# A nanobody against tropomodulin-2-like

The binder covers a helix, a loop and a short strand on tropomodulin-2-like from *Anneissia japonica*. This surface offers hydrophobic side chains, several charges and exposed backbone.

Target sequence: MEPENNLDVDKALKQVQENDPELTSLNMNNIKNIPIPTLISLSEALHKNTHLKTLSMASTDLTDRIAKALGEAIEANTALTCLNLESNFITGTGIQAIMKALLNNETLSELRIANQ

Starting nanobody: QVQLVESGGGLVQAGGSLRLSCAASGSLSSSSIMGWYRQAPGKQRELVAAILYDGIPTYADSVKGRFTLSRDNAKNTVYLQMNSLKPEDTAVYYCNVRDGGIYWGQGTQVTVSS

Backbone model:
């Protein structure tokens, strides 16, 4: 039985969008059925966020569409050091988008993307 | 804390082949990413290829079909087989590892003469 994650996703998104200096780690693991527009907005918010160091989205049913948006964010973001995308539905195309973004990112030091 | 030892560079004529190796000190985690970047004189460093722990590679468009990346996790070593080399492949090639930190090798020169 997977542990329940009671995170208020809409509040967390707003914190990321507002560049809240107190939000340095965001654990969204095991949250299912997050609306795609919310996931896209989160990815877009990461472009300019300067405080979030760790983002965990394991087992959140992510697909290539979100992986590509995250890749674009990683290319611009200089704060995030750890990204966990394990146990999702990202195919080689989405993995390629993330890995190619690393060309222009020298701050992300841990990427967990196994078990797709 | 991870030290990278590169080998296999050199001078080769266009159309030739080289095999680069990069061994990492100590064991790498299952989330580690190994790869190669290159930098030609006066140009920005660019990704050549990278490979996940489970062996899934990615390649720059300019090298797809000519270069093959593989890794041996028991030896913590990544290999870049470079075939059909062109003068534009001339660069210093840098091994790169991401595993809780970002580590770079000292670079090995590859020169492709026409």
């Amino acid at each position: 039985m997977e542990p329940e994650n009671n995170l208020d996703v809409d509040k967390a998104l707003k914190q990321v969008q507002e560049n809240d200096p107190e939000l340095t780690s965001l654990n969204m693991n095991n949250i299912k059925n997050i609306p795609i527009p919310t996931l896209i907005s989160l990815s877009e918010a990461l472009h300019k966020n300067t405080h979030l160091k760790t983002l965990s989205m394991a087992s959140t049913d992510l697909t290539d569409r979100i992986a590509k948006a995250l890749g674009e964010a990683i290319e611009a973001n200089t704060a995030l050091t750890c990204l966990n995308l394990e146990s999702n539905f990202i195919t080689g195309t989405g993995i390629q988008a993330i890995m190619k973004a690393l060309l222009n990112n020298e701050t992300l030091s841990e990427l967990r993307i196994a078990n797709q | 804390q991870v030290q990278l030892v590169e080998s296999g560079g050199g001078l080769v004529q266009a159309g030739g082949s080289l095999r680069l190796s990069c061994a990492a000190s100590g064991s790498l985690s299952s989330s580690s990413i190994m790869g190669w970047y290159r930098q030609a004189p006066g140009k920005q460093r660019e990704l050549v290829a990278a490979i996940l722990y489970d062996g899934i590679p990615t390649y720059a468009d300019s090298v797809k079909g000519r270069f093959t990346l593989s890794r041996d996790n028991a030896k913590n070593t990544v290999y870049l087989q470079m075939n059909s080399l062109k003068p534009e492949d001339t660069a210093v090639y840098y091994c790169n590892v991401r595993d809780g930190g970002i580590y770079w090798g000292q670079g090995t020169q590859v020169t492709v003469s026409s």

None of these binders was made or assayed; all structures and outcomes are computed. Numbering is sequential along each chain, with no antibody scheme. Residues belong to the binder unless labelled as the target's. Each mutant is built from, and compared with, the current lead, initially the starting nanobody.

## CDR1 and CDR2 at the helix and strand

Q: True or false: I to T at position 51, with L to S at position 52, changes binding very little.

A: False; predicted binding deteriorates. L52 rests against target M99, whereas the small, polar serine only grazes it. Lost hydrophobic contact is a plausible cause, though the two swaps are not separated.

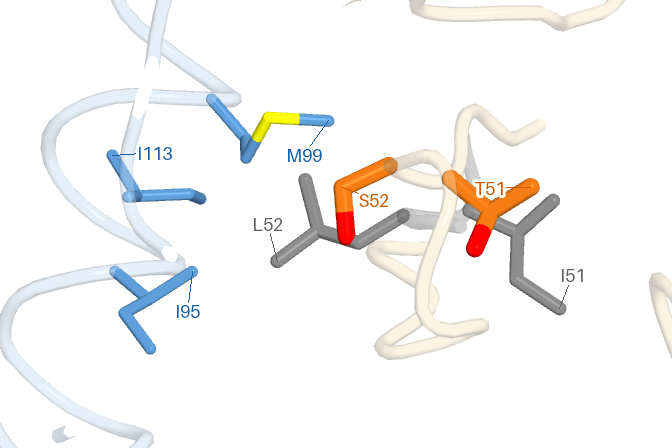
I to T at position 51 and L to S at position 52, with old side chains gray, new ones orange, and target I95, M99 and I113 blue. The close-ups each come from a single predicted structure, whose polar contacts are dashed; the text follows the consensus of the predictions, so the two can differ.

Q: My colleague thinks S to G at position 31 weakens binding. Is that so?

A: No, predicted binding is comparable, and the swap is not kept. Contact with target R112 gives way to a backbone hydrogen bond with target L111, perhaps an even trade.

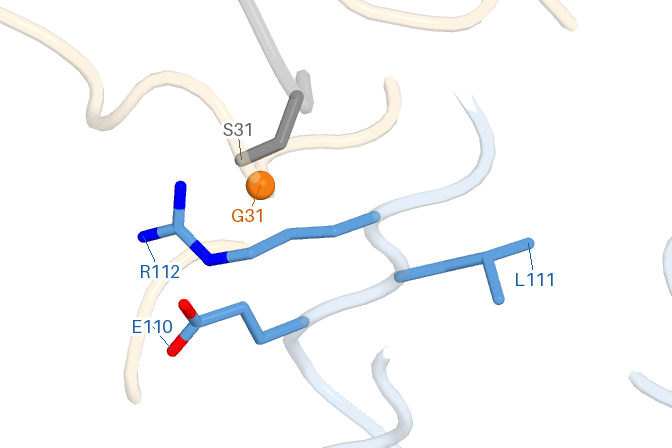
S to G at position 31, beside target E110, L111 and R112.

Q: I can only afford mutants that improve binding. Does I to Y at position 51, with T to S at position 58, qualify?

A: It doesn't; modelled binding drops sharply. T58 loses its packing against target M99, and Y51 finds no lasting partner. The binder shifts, breaking the salt bridge from R45 to target E106.

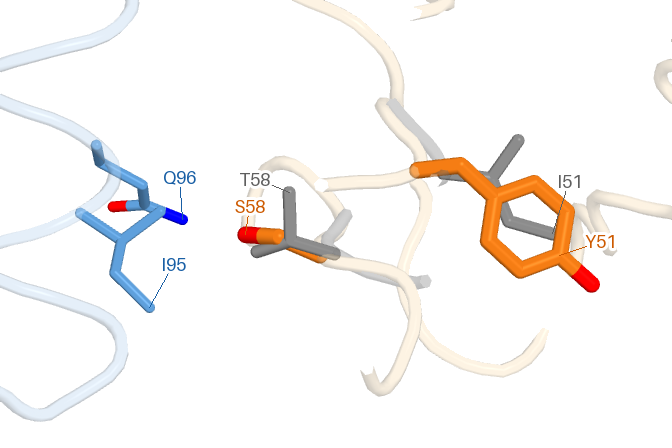
I to Y at position 51 and T to S at position 58 near target I95 and Q96, with the old binder overlaid on the new pose.

Q: Suppose we swap I to M at position 51. What happens?

A: Binding is predicted to improve, and this mutant becomes the current lead. Either residue only brushes target M99, but I33 now packs against that methionine, and T58 against target K100, while S31 leaves target R112. The benefit may be indirect, through how neighbours settle.

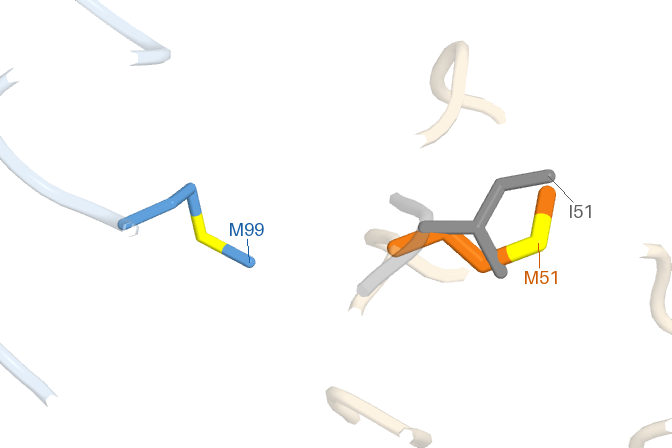
I to M at position 51, beside target M99.

Q: True or false: S to D at position 30 makes little difference.

A: True, as modelled, so the current lead stays. Neither residue holds a steady contact with the target.

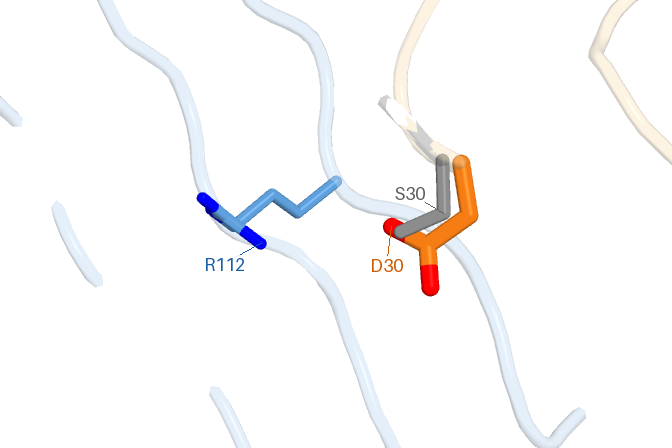
S to D at position 30, with target R112.

Q: Does I to Y at position 33, with L to K at position 52, weaken binding, as my colleague suspects?

A: Yes, predicted binding is far poorer. In the current lead, I33 and L52 cover target M99, L111 and I113. The mutant cannot be placed reliably, so its contacts are unknown; added bulk and charge may suit this hydrophobic patch badly.

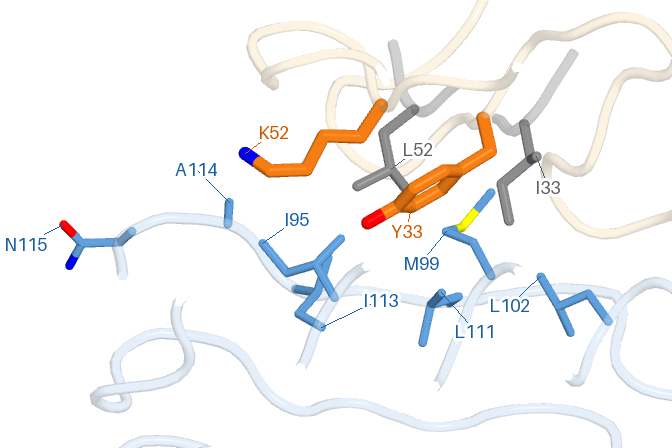
I to Y at position 33 and L to K at position 52, with target residues including M99, L111 and I113.

## The target's loop and the neighbouring hydrophobic patch

Q: My budget covers only improvements. Does Y to W at position 59, with R to K at position 98, qualify?

A: No; computed binding falls steeply. Position 59 skims target K100 either way. R98 hydrogen-bonds to the backbone of target L102, N105 and L108, and lysine loses all these bonds. Its single amine probably cannot replace arginine's broad, branched group of donors.

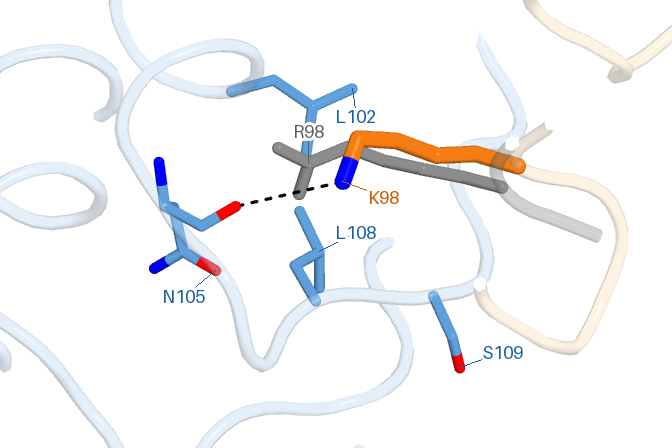
R to K at position 98, with target L102, N105, L108 and S109.

Q: What would follow from I to L at position 102?

A: Binding is expected to weaken. Isoleucine lies along target E106 through S109, while leucine keeps only target E106. The two are equal in size, so shape seems to matter.

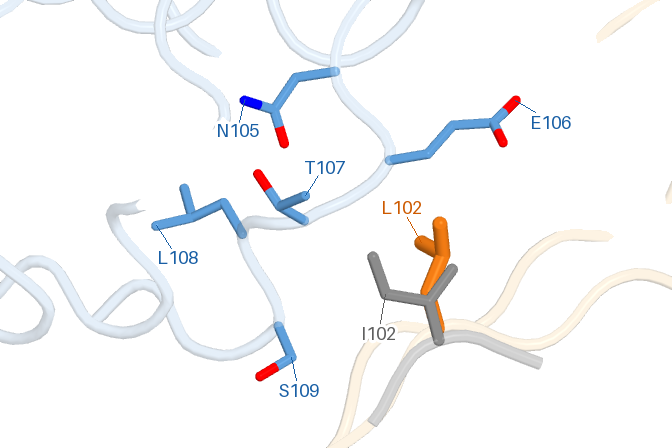
I to L at position 102, along target N105 through S109.

Q: True or false: L to R at position 52 leaves binding much the same.

A: False; modelled binding declines. Arginine still lies against target M99 and I113, so the cost may come from placing a charge beside hydrophobic groups.

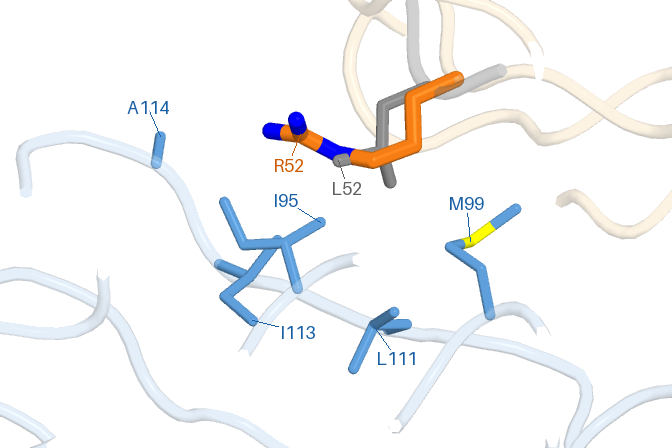
L to R at position 52, with target residues including M99 and I113.

Q: My colleague expects poorer binding from A to W at position 50. Do you agree?

A: Yes, much poorer in the prediction. Alanine hardly reaches target M99, while tryptophan presses on target Q96 and M99. However, R45 and D61 lose their salt bridges to target E106 and K100, respectively. The large ring may wedge the surfaces apart.

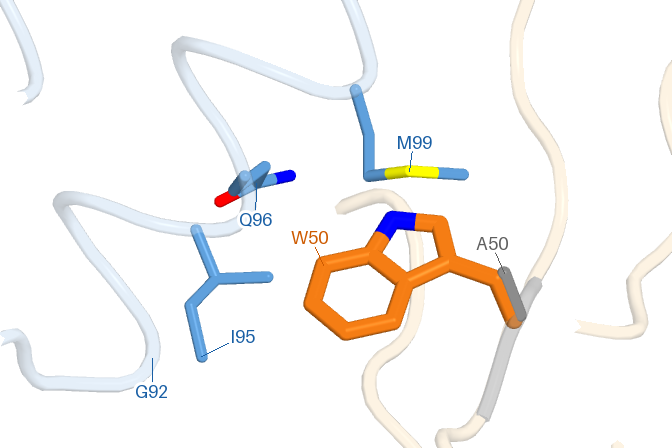
A to W at position 50 near target Q96 and M99, with the old binder overlaid on the new pose.

Q: If I fund only stronger binders, does I to K at position 33 make the cut?

A: It doesn't; predicted binding plunges. I33 sits against target M99 and L111, and the lysine mutant has no dependable pose. This patch probably tolerates a buried charge poorly.

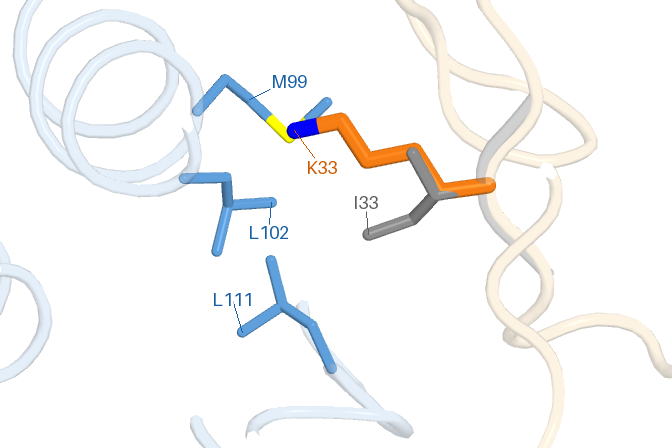
I to K at position 33, overlaid on the earlier pose, with target M99, L102 and L111.

Q: Suppose we introduce G to R at position 101. How does binding respond?

A: It is predicted to weaken. Both residues make only glancing contact with target S109, and G100 even gains a hydrogen bond to it. The contacts do not explain this result.

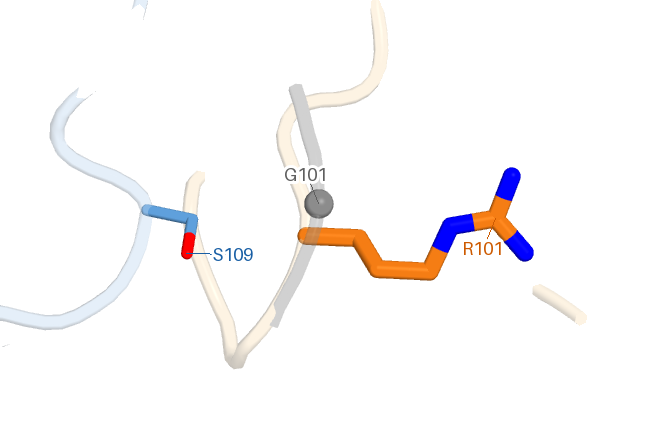
G to R at position 101, beside target S109.

Q: True or false: L to F at position 52 hardly affects binding.

A: False; computed binding worsens. The ring keeps target M99 and I113 and adds target L111, but the salt bridges to target E106 and K100 disappear. Extra bulk here may disturb the fit elsewhere.

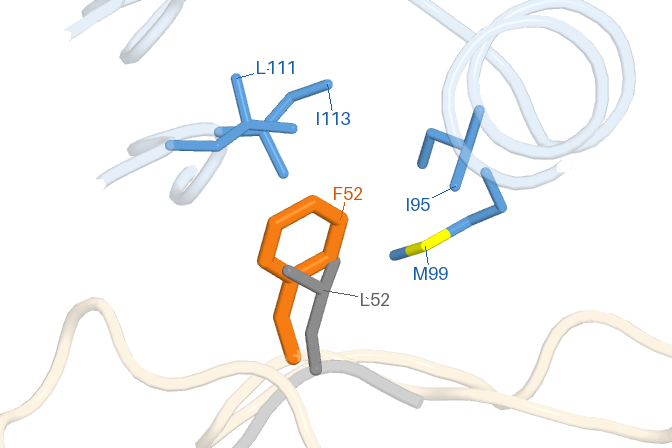
L to F at position 52, with target I95, M99, L111 and I113.

Q: Is my colleague correct that G to T at position 101, with I to F at position 102, weakens binding?

A: No, predicted binding is stronger, making this the current lead. T101 stays marginal, and F102 covers target E106 through S109 as isoleucine does. Elsewhere, Y37 gains contact with target E106, and I56 and T58 with target Q96. The ring may fit the loop better, but neither swap can be credited alone.

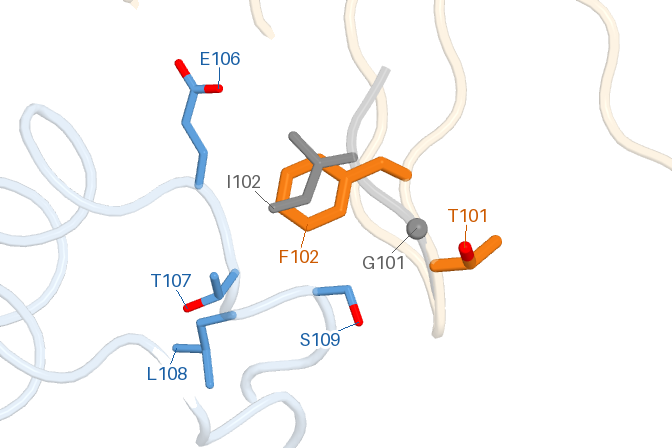
G to T at position 101 and I to F at position 102, along target E106 through S109.

## The helix edge and the loop backbone

Q: I am paying only for better binding. Does P to T at position 57 qualify?

A: It qualifies; modelled binding rises, and the swap joins the current lead. Proline merely brushes target Q96, whereas T57 hydrogen-bonds to it through the backbone, as T58 gives up its own bond. Removing proline frees a backbone NH and relaxes the chain, which may explain the gain. K64 also no longer sits near the like charge of target K100.

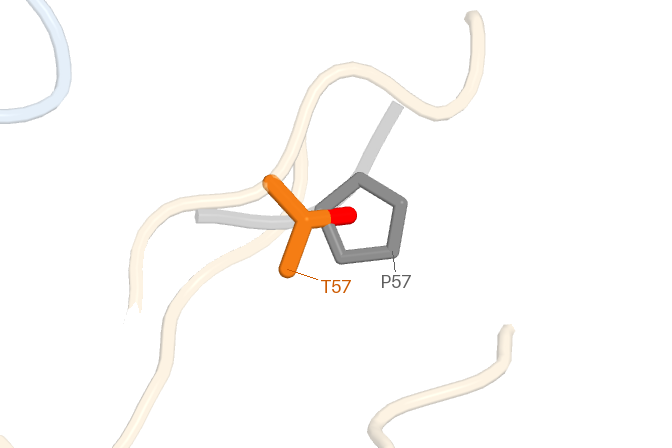
P to T at position 57, with no target residue close enough to draw.

Q: Suppose Y to W at position 59 comes alone. What then?

A: Little change is predicted, and the current lead stays. Either ring just skims target L103. This suggests that lysine at position 98 causes the earlier pair's loss, although the background now differs.

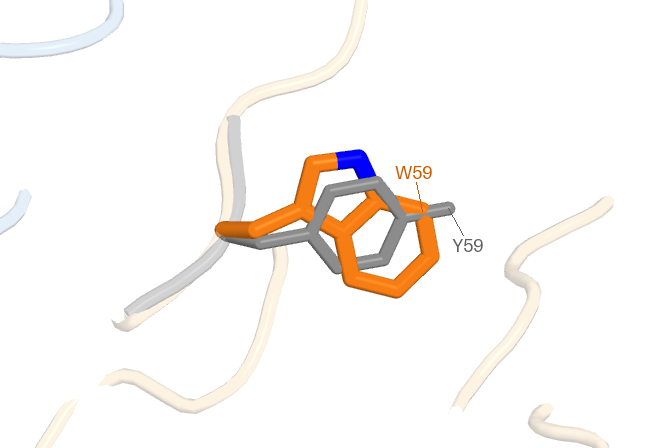
Y to W at position 59, with no target residue near enough to show.

Q: True or false: F to Y at position 102 changes binding very little.

A: False; predicted binding deteriorates. Tyrosine keeps the packing and adds hydrogen bonds to the backbone of target E106, T107 and L108. Yet I33 loses target M99 and L111, and R98 loses its bond to target L102. Accommodating the hydroxyl may pull the binder off more valuable contacts.

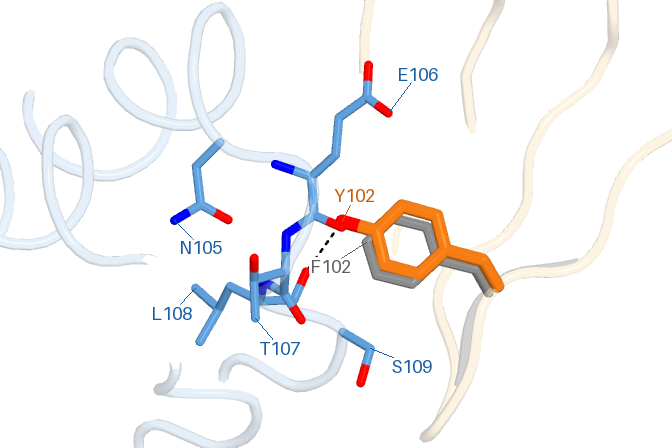
F to Y at position 102, along target N105 through S109.

## The whole interface

The best design carries I to M at position 51, P to T at position 57, G to T at position 101 and I to F at position 102. Its pose is modelled confidently, and it is predicted to bind far better than the start.

Final sequence: QVQLVESGGGLVQAGGSLRLSCAASGSLSSSSIMGWYRQAPGKQRELVAAMLYDGITTYADSVKGRFTLSRDNAKNTVYLQMNSLKPEDTAVYYCNVRDGTFYWGQGTQVTVSS

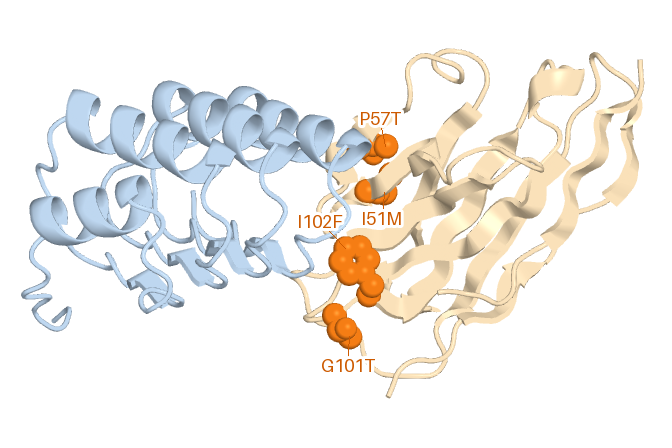
The final complex, with the target pale blue, the binder pale orange and side chains that differ from the start as orange spheres.

The predictions favor medium-sized aliphatic side chains, I33 and L52, over target M99, L111 and I113. Nearby, they favor a small residue at position 50, methionine at 51, and a backbone at 57 that can bond to target Q96. At the target's loop, they favor arginine at 98 to grip the backbone, phenylalanine at 102 (seen only alongside T101), and an intact salt bridge from R45 to target E106.

They argue against positive charge at positions 33, 52 and 101, large rings at 50 and 52, probably lysine at 98, and leucine or tyrosine at 102. Be wary of any new local contact that costs established ones elsewhere.